The site on this polymerase nucleotidyl transferase domain-containing protein posed a mixed chemical problem. A binder had to cover exposed nonpolar side chains on helices, strands and loops while accommodating the backbone polar groups and aspartates among them. The binder was a 124-residue nanobody, with three variable loops (CDR1 to CDR3) on a framework.

Target sequence: MKEINNIIKEFKVEVRELYGTRLKNIILYGSYARGEATDDSDIDMAVVLEGDISPGREIDRMIDIITKMNLKHNILISIYPVSEIDYLTLKSPLLMNVRKEGVPT

Starting binder sequence: QVQLVESGGGLVQAGGSLRLSCAASGRTSSIYNMGWFRRAPGKEREFVATIRWRGGSPFYTDSVKGRFTISRDHAKNTVSLQMNSLRPEDTAVYYCAALMVTIGGGFSLTYRYWGQGTRVTVSA

This is the structural model for those sequences.
């Protein structure tokens, strides 16, 4: 994933600045993690946060970062904010796939 | 489901103006941003402009700054792109897209819904 590695590092720096130690991991999943991405593919990332989350609030906090990165790099970032506890324990189909195929960044 | 319908494309001379419109219908309460993209023949899709649905903060790719203006009418669930000082390089099919939380995939934020496109041709 040479073309997106620097983009992901830049995104992680921005999200780390926003969340500090609450940011536990960013997990790349989906077609980029499977090596099946095309030019039109989203960059799918789970943003794993310590403590309770409200998905709407976390999206509101990150949406300007996502927007600027999308425009700067001509990409489509898709995020899934999730608590660390849920990431480790929930048996949803999405989270099971993220745990199985996801690539820590 | 959300449906997006673009309009306002056409043929215009270089230096001219066009106004594109995108009407959103369906379950629009989950929309975070509306955006305009374009694809010229043989080129990759280019992100053009986006606006936050609440608060109305606009963002633009560098090649259109100062020439294009994105705006929204929240009451009508529409977003518009005013395109001034058009150049032949702006020739493309323009697509509207909605950045929203997908209900069926958990709480992921993605550009799930796209319009069919409206063609803009800028002649020299």
């Amino acid at each position: 994933m040479k073309e997106i590695n620097n983009i992901i590092k830049e995104f992680k720096v921005e999200v780390r600045e926003l969340y500090g130690t609450r940011l536990k991991n960013i997990i790349l999943y989906g077609s980029y993690a499977r090596g099946e991405a095309t030019d039109d593919s989203d960059i799918d990332m789970a943003v794993v946060l310590e403590g309770d989350i409200s998905p709407g609030r976390e999206i509101d906090r990150m949406i300007d970062i996502i927007t600027k990165m999308n425009l700067k790099h001509n990409i489509l970032i898709s995020i899934y904010p999730v608590s660390e506890i849920d990431y480790l324990t929930l048996k949803s189909p999405l989270l099971m796939n993220v745990r199985k195929e996801g690539v820590p960044t | 489901q959300v449906q997006l319908v673009e309009s306002g494309g056409g043929l215009v001379q270089a230096g001219g103006s066009l106004r594109l419109s995108c009407a959103a219908s369906g379950r629009t309460s989950s929309i975070y941003n509306m955006g305009w993209f374009r694809r010229a023949p043989g080129k990759e899709r280019e992100f053009v402009a986006t606006i936050r649905w609440r608060g109305g903060s606009p963002f633009y790719t560098d090649s259109v700054k100062g020439r294009f203006t994105i705006s929204r009418d929240h009451a009508k669930n529409t977003v518009s792109l005013q395109m001034n000082s058009l150049r032949p390089e702006d020739t493309a099919v323009y697509y509207c897209a909605a950045l929203m939380v997908t209900i069926g995939g958990g709480f992921s934020l993605t550009y799930r819904y796209w319009g069919q496109g409206t063609r803009v041709t800028v002649s020299a």

All structures and effects of edits were computed predictions, not measurements. Residues were numbered sequentially along each chain, not by an antibody scheme. Each design was made by editing the best binder so far, called the parent.

Asparagine in place of Arg52, with leucine in place of Ser108, was predicted to render the binder less potent than the parent. In CDR2, Arg52 had lain against target Ile63 and formed a salt bridge with target Asp64, whereas the shorter, neutral asparagine found no lasting partner. In CDR3, Leu108 still met target Tyr80. The lost charge pair was a plausible cause, although neither edit was isolated.

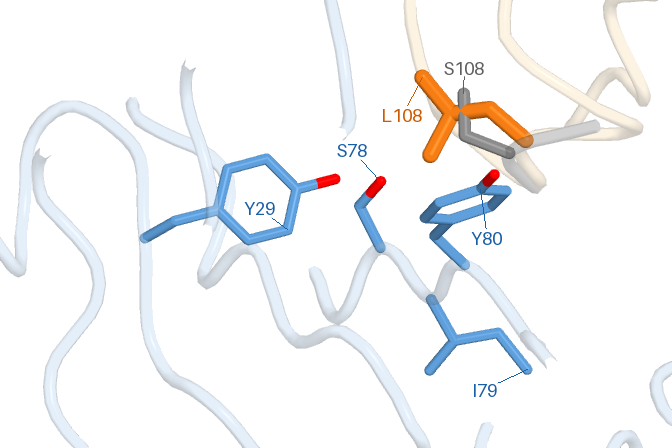
Leucine (orange) in place of binder Ser108 (gray), with target Tyr29, Ser78, Ile79 and Tyr80 (blue). The close-ups each come from a single predicted structure, whose polar contacts are dashed; only those that persist from model to model count as bonds in the text.

The computed effect on binding of tyrosine in place of Phe107 and asparagine in place of Thr110, both in CDR3, was a reduction. Either ring rested on target Pro55, but Asn110 lacked threonine's hydrogen bond to target Asp42, which may have contributed.

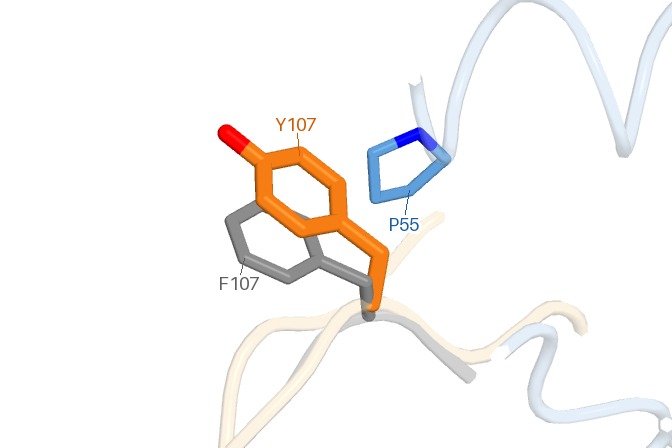
Tyrosine in place of binder Phe107, beside target Pro55.

With histidine in place of Leu109 and isoleucine in place of Thr110, modelled binding was far worse. Leu109 had set its side chain against target Ile59 and Ile79, while its backbone hydrogen-bonded to target Ser78 and Ile79. The variant could not be placed reliably, perhaps because a nonpolar contact had become polar and its polar neighbour nonpolar.

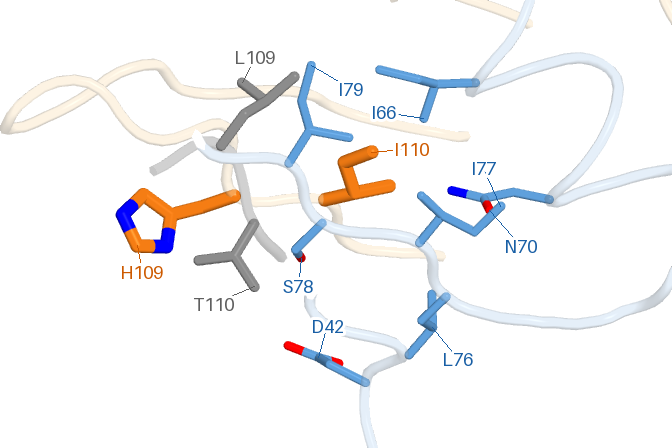
Histidine and isoleucine in place of binder Leu109 and Thr110, with target residues including Asp42, Ser78 and Ile79.

The complex bearing histidine in place of Gly105 and aspartate in place of Leu109 was expected to be much looser than the parent's. No dependable binding geometry emerged. Gly105 in CDR3 had only grazed target Leu94, so the cost of burying a carboxylate between isoleucines at the Leu109 site seemed the likelier explanation.

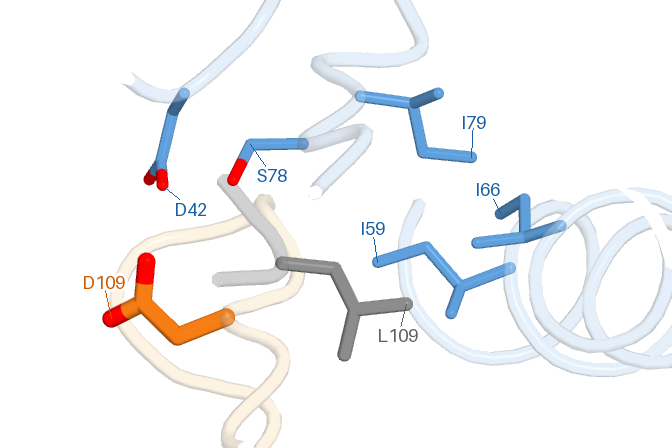
Aspartate in place of binder Leu109, with target residues including Ile59, Ile66 and Ile79.

Next to the parent, the design with proline in place of Phe107 was predicted to bind far worse. Phenylalanine had covered target Pro55, and the variant's position on the target was uncertain. Proline restricts the backbone and may have disturbed the loop in this particular sequence.

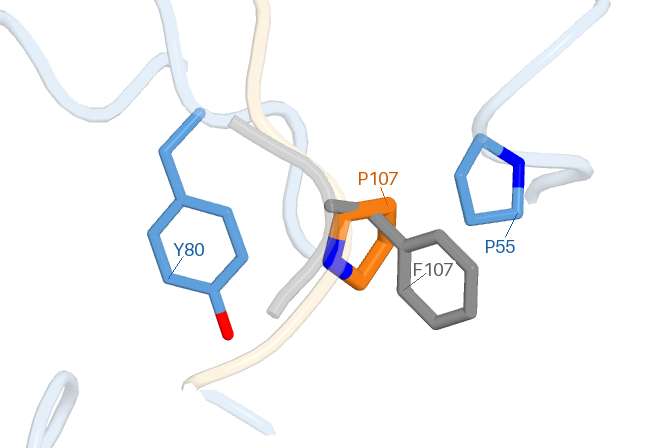
Proline in place of binder Phe107, with target Pro55 and Tyr80.

Glycine in place of Tyr111 left predicted affinity greatly diminished. This CDR3 tyrosine had joined framework Phe37, Arg45 and Trp114 around target Leu76. Deleting its side chain probably opened that enclosure and loosened the loop, although no trustworthy complex was obtained.

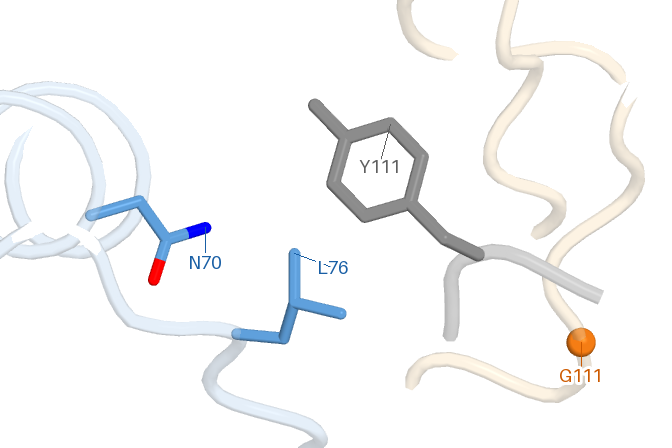
Glycine in place of binder Tyr111, overlaid on the parent's pose, with target Asn70 and Leu76.

Histidine in place of Tyr111 rendered the modelled binder far less potent than the parent. Its placement was again unresolved. A smaller, more polar ring apparently could not substitute for tyrosine against target Leu76.

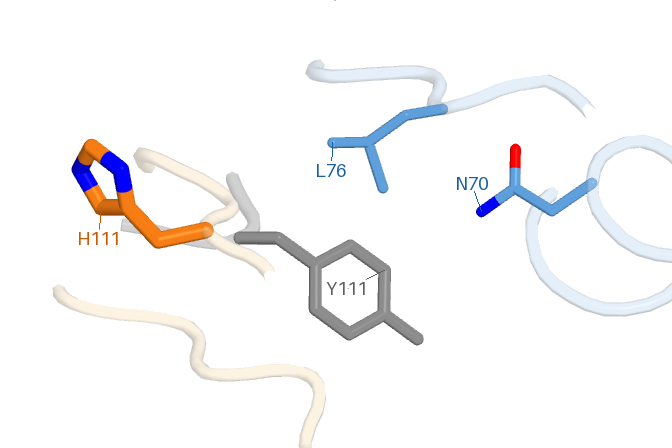
Histidine in place of binder Tyr111, near target Asn70 and Leu76.

The predicted effect of serine in place of Thr110 was an improvement in binding, and this design became the parent. Serine only brushed target Asp42 and Ser78, so threonine's hydrogen bond to Asp42 appeared dispensable. Elsewhere, binder Glu44 gained a hydrogen bond to target Asn74, and binder Phe59 left target Lys68. The local contacts did not explain the gain.

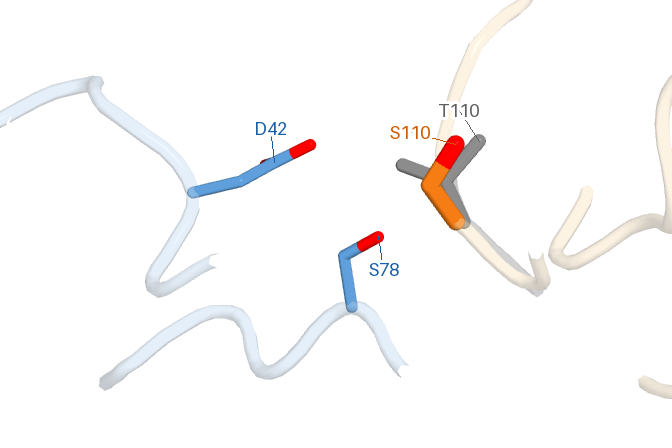
Serine in place of binder Thr110, with target Asp42 and Ser78.

With aspartate in place of Gly55 and threonine in place of Ser108, computed binding was better, and both edits were carried forward. Position 55 in CDR2 had no persistent target contact before or after, and Thr108 stayed against target Tyr80. Branched threonine may have steadied an extended backbone, but no new contact accounted for the result and neither edit could be credited alone.

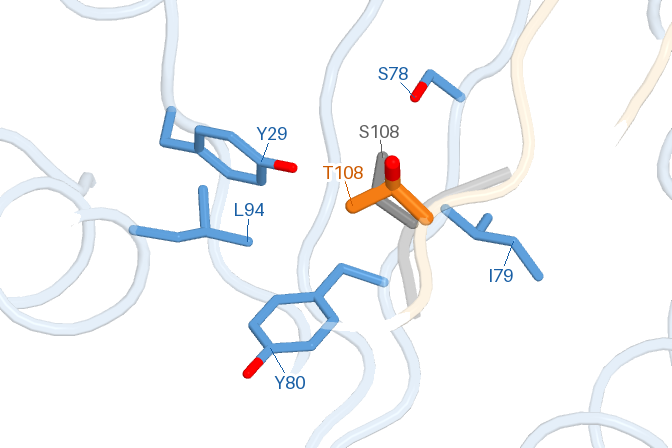
Threonine in place of binder Ser108, with target residues including Tyr29, Tyr80 and Leu94.

The complex with alanine in place of Leu99 was predicted to be much looser than the parent's. Leu99, early in CDR3, had pressed on target Ile63, which alanine no longer reached. The shortening probably left a gap against this nonpolar face of the helix.

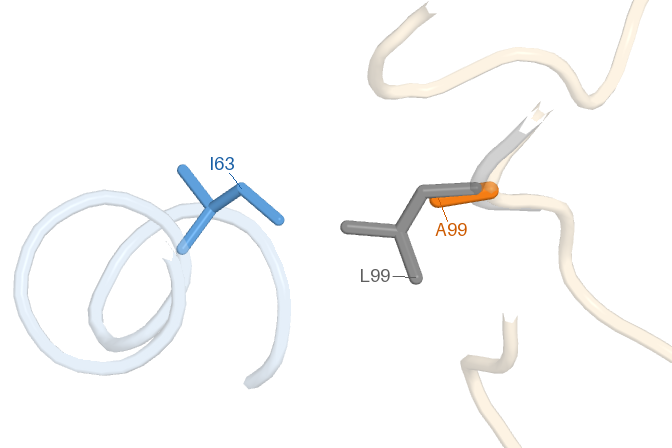
Alanine in place of binder Leu99, with target Ile63.

Next to the parent, the design with isoleucine in place of Val101 was expected to bind about equally well. The extra carbon turned a glancing CDR3 contact with target Ile59 into a fuller one without evident benefit, and the edit was not kept.

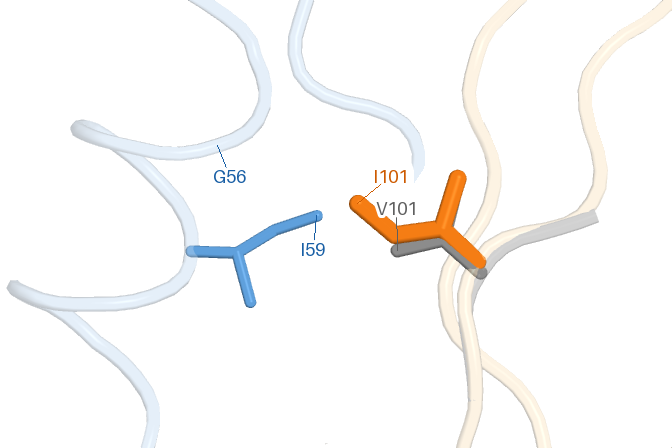
Isoleucine in place of binder Val101, with target Gly56 and Ile59.

Lysine in place of Ser57, with proline in place of Phe107, improved predicted affinity, and both entered the parent. In CDR2, Lys57 just reached target Asp64, where serine had made no steady contact. Pro107 lay against target Tyr80 as well as Pro55, a ring-on-ring arrangement that suits proline, and binder Phe59 regained target Lys68. Because proline alone had been strongly unfavourable earlier, its effect presumably depended on Lys57 or on the intervening edits at 55, 108 and 110.

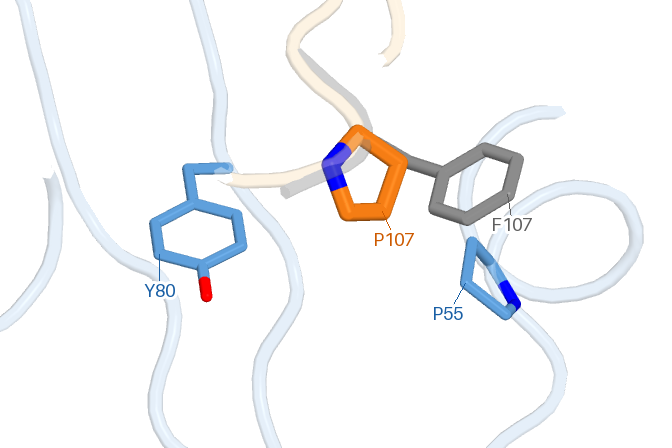
Proline in place of binder Phe107, beside target Pro55 and Tyr80.

Arginine in place of Phe59, with phenylalanine in place of Leu109, was predicted to make the binder far less potent. Phe59 in CDR2 had spanned target Thr67, Lys68 and Leu71, whereas arginine merely skimmed target Asp60. Phe109 kept the backbone bond to target Ile79 but met target Pro55, Ile59 and Pro81. The binder shifted, and its Asn33 lost target Ile63 and Thr67. Either lost helix coverage or added bulk could have displaced it.

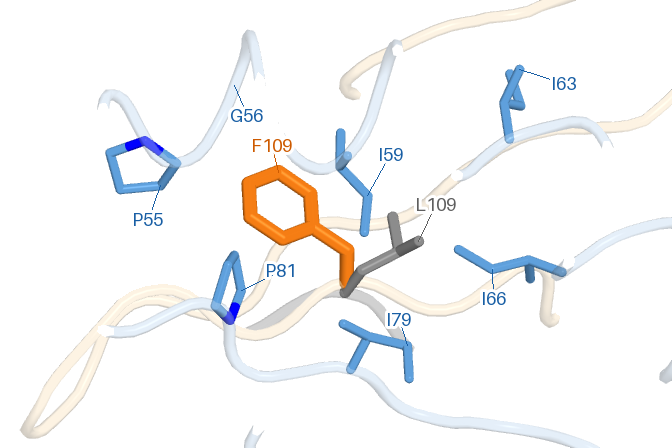
Phenylalanine in place of binder Leu109, with target residues including Pro55, Ile59, Ile79 and Pro81.

The modelled effect of methionine in place of Pro107 and threonine in place of Tyr111 was a large reduction in binding. Met107 kept target Tyr80 and exchanged Pro55 for Leu94, while Thr111 lost hold of target Leu76. That loss agreed with the earlier tyrosine replacements, although methionine may have shared the cost.

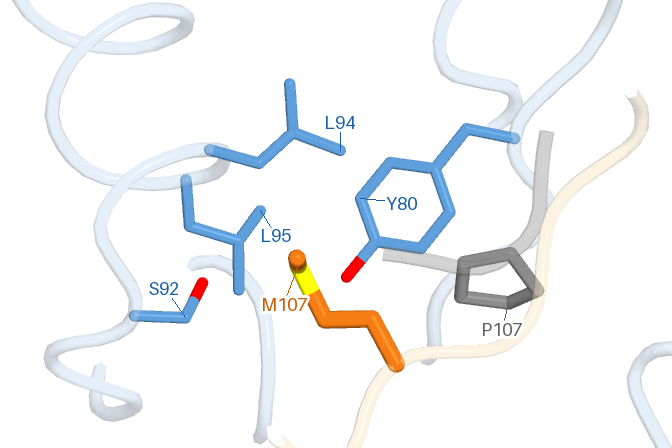
Methionine in place of binder Pro107, with the parent overlaid on the new pose, near target Tyr80, Ser92, Leu94 and Leu95.

With asparagine in place of Tyr32 and isoleucine in place of Thr108, predicted binding was far worse. The binder sat differently, and in CDR1, Asn32 kept target Ile63, lost Ile59 and hydrogen-bonded to Thr67. Ile108 moved from target Tyr80 to the patch around target Ile59 and Ile79, making the backbone bond previously made by binder Leu109. This suggested that the loop had slipped by one residue.

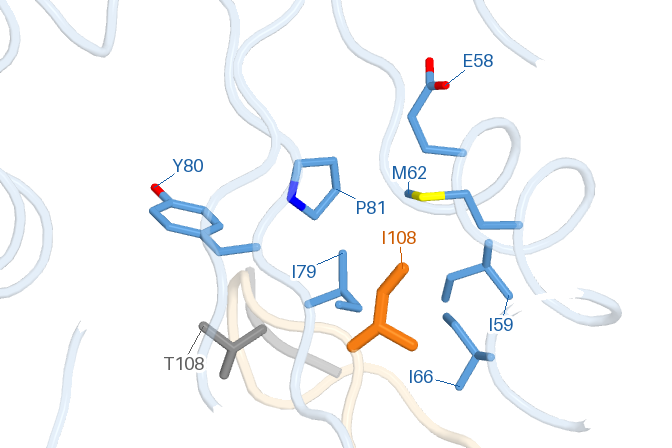
Isoleucine in place of binder Thr108, with target residues including Ile59, Ile66, Ile79 and Pro81.

The complex bearing phenylalanine in place of Tyr32 and methionine in place of Leu109 was computed to be much looser. Phe32 added target Gly56 and Asp60 to tyrosine's contacts, but Met109 left the target isoleucines for Tyr80 and Leu94 and lost its backbone hydrogen bonds. Losing that anchor plausibly outweighed the broader CDR1 contact.

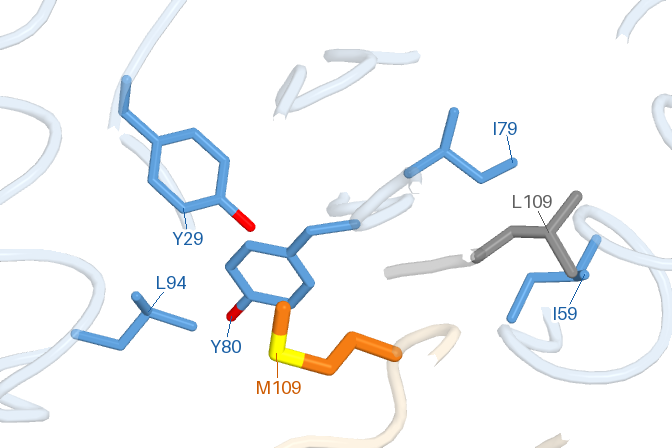
Methionine in place of binder Leu109, with the parent overlaid on the new pose, near target Ile59, Ile79, Tyr80 and Leu94.

Next to the parent, the design with arginine in place of Lys57 and glutamate in place of Thr108 was predicted to bind far worse. Arg57 gained a salt bridge with target Asp64, but Glu108 lost target Tyr80, and the backbone of binder Gly105 lost a hydrogen bond to target Ser92. A charge at 108 may have unsettled this stretch of CDR3.

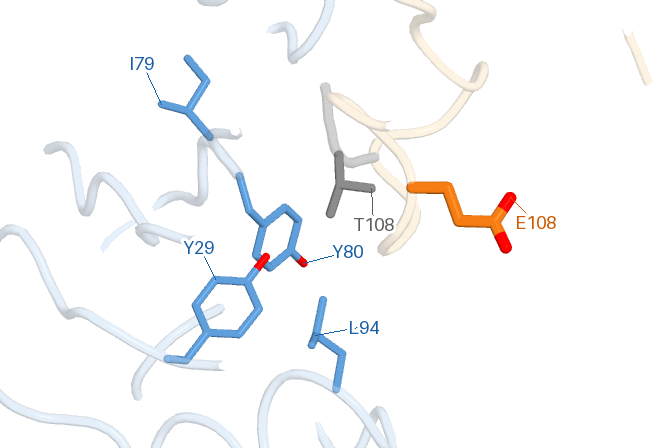
Glutamate in place of binder Thr108, with target Tyr29, Ile79, Tyr80 and Leu94.

Isoleucine in place of Leu109 left computed affinity diminished. It retained the contacts with target Ile59 and Ile79 and both backbone hydrogen bonds, so these offered no explanation. Branching nearer the backbone may have fitted the space less well.

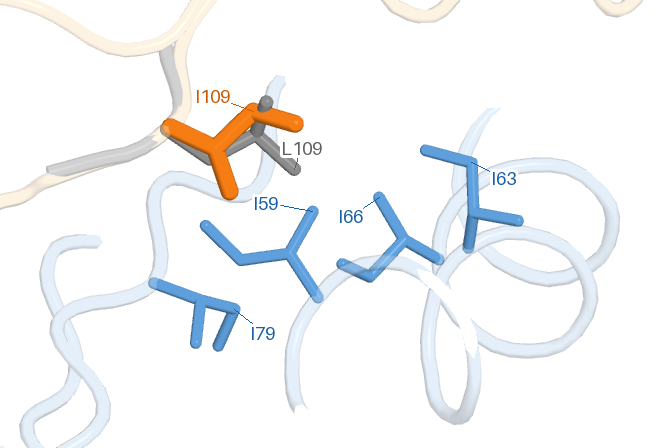
Isoleucine in place of binder Leu109, among target Ile59, Ile63, Ile66 and Ile79.

Glutamate in place of Arg52, with alanine in place of Gly105, was expected to render the binder far less potent. No reliable arrangement was found. Glutamate would have turned the salt bridge with target Asp64 into a repulsion, and alanine may have hindered the backbone shape that let Gly105 bond to target Ser92.

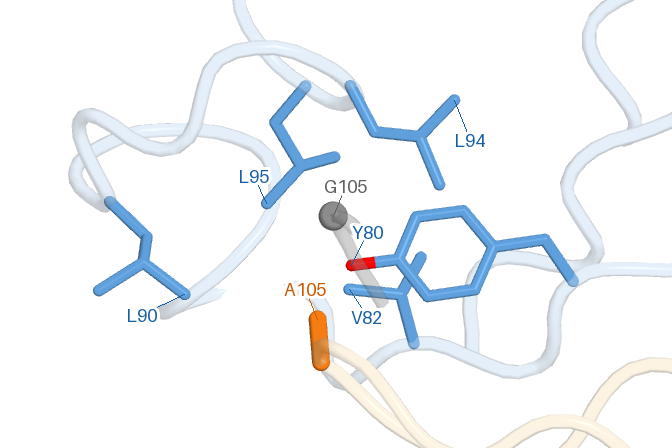
Alanine in place of binder Gly105, overlaid on the parent's pose, near target Tyr80, Val82, Leu90, Leu94 and Leu95.

The best design carried Asp55, Lys57, Pro107, Thr108 and Ser110. It was predicted to bind far better than the starting nanobody, through a confidently modelled interface.

Final binder sequence: QVQLVESGGGLVQAGGSLRLSCAASGRTSSIYNMGWFRRAPGKEREFVATIRWRDGKPFYTDSVKGRFTISRDHAKNTVSLQMNSLRPEDTAVYYCAALMVTIGGGPTLSYRYWGQGTRVTVSA

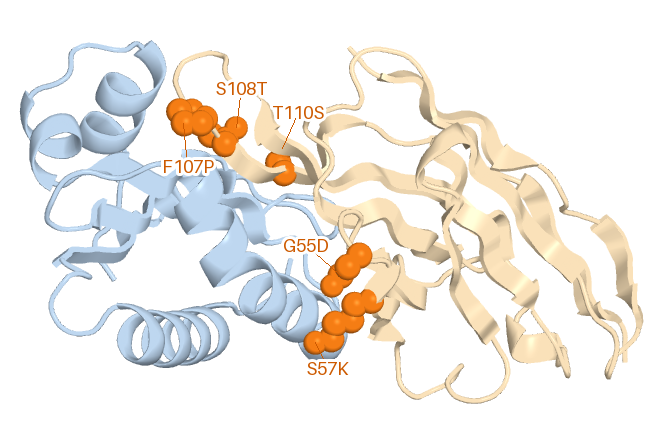
The final complex, with the target pale blue, the binder pale orange and side chains differing from the start as orange spheres.

The predictions favoured a binder that paired its CDR3 backbone with the target strand at Ser78 and Ile79 and set leucine at 109 against target Ile59 and Ile79. They favoured tyrosine at 111 over target Leu76 and leucine's reach at 99 towards target Ile63. Evidence from paired edits also supported a positive arginine at 52 facing target Asp64 and an aromatic ring at 59 along the helix. Binder Asn33 and framework Phe37, Arg39, Arg45, Phe47 and Trp114 supplied further contacts, including salt bridges to target Asp40, but were never varied.

Predicted gains came in designs with compact residues around Leu109: serine at 110, threonine at 108 and, only in the later background, proline at 107. The models argued against replacing Leu109 even with its isomer, shrinking residue 99 or 111, or placing acidic side chains at 52, 108 or 109. Extra contacts elsewhere did not compensate when CDR3 lost its seat on the target strand.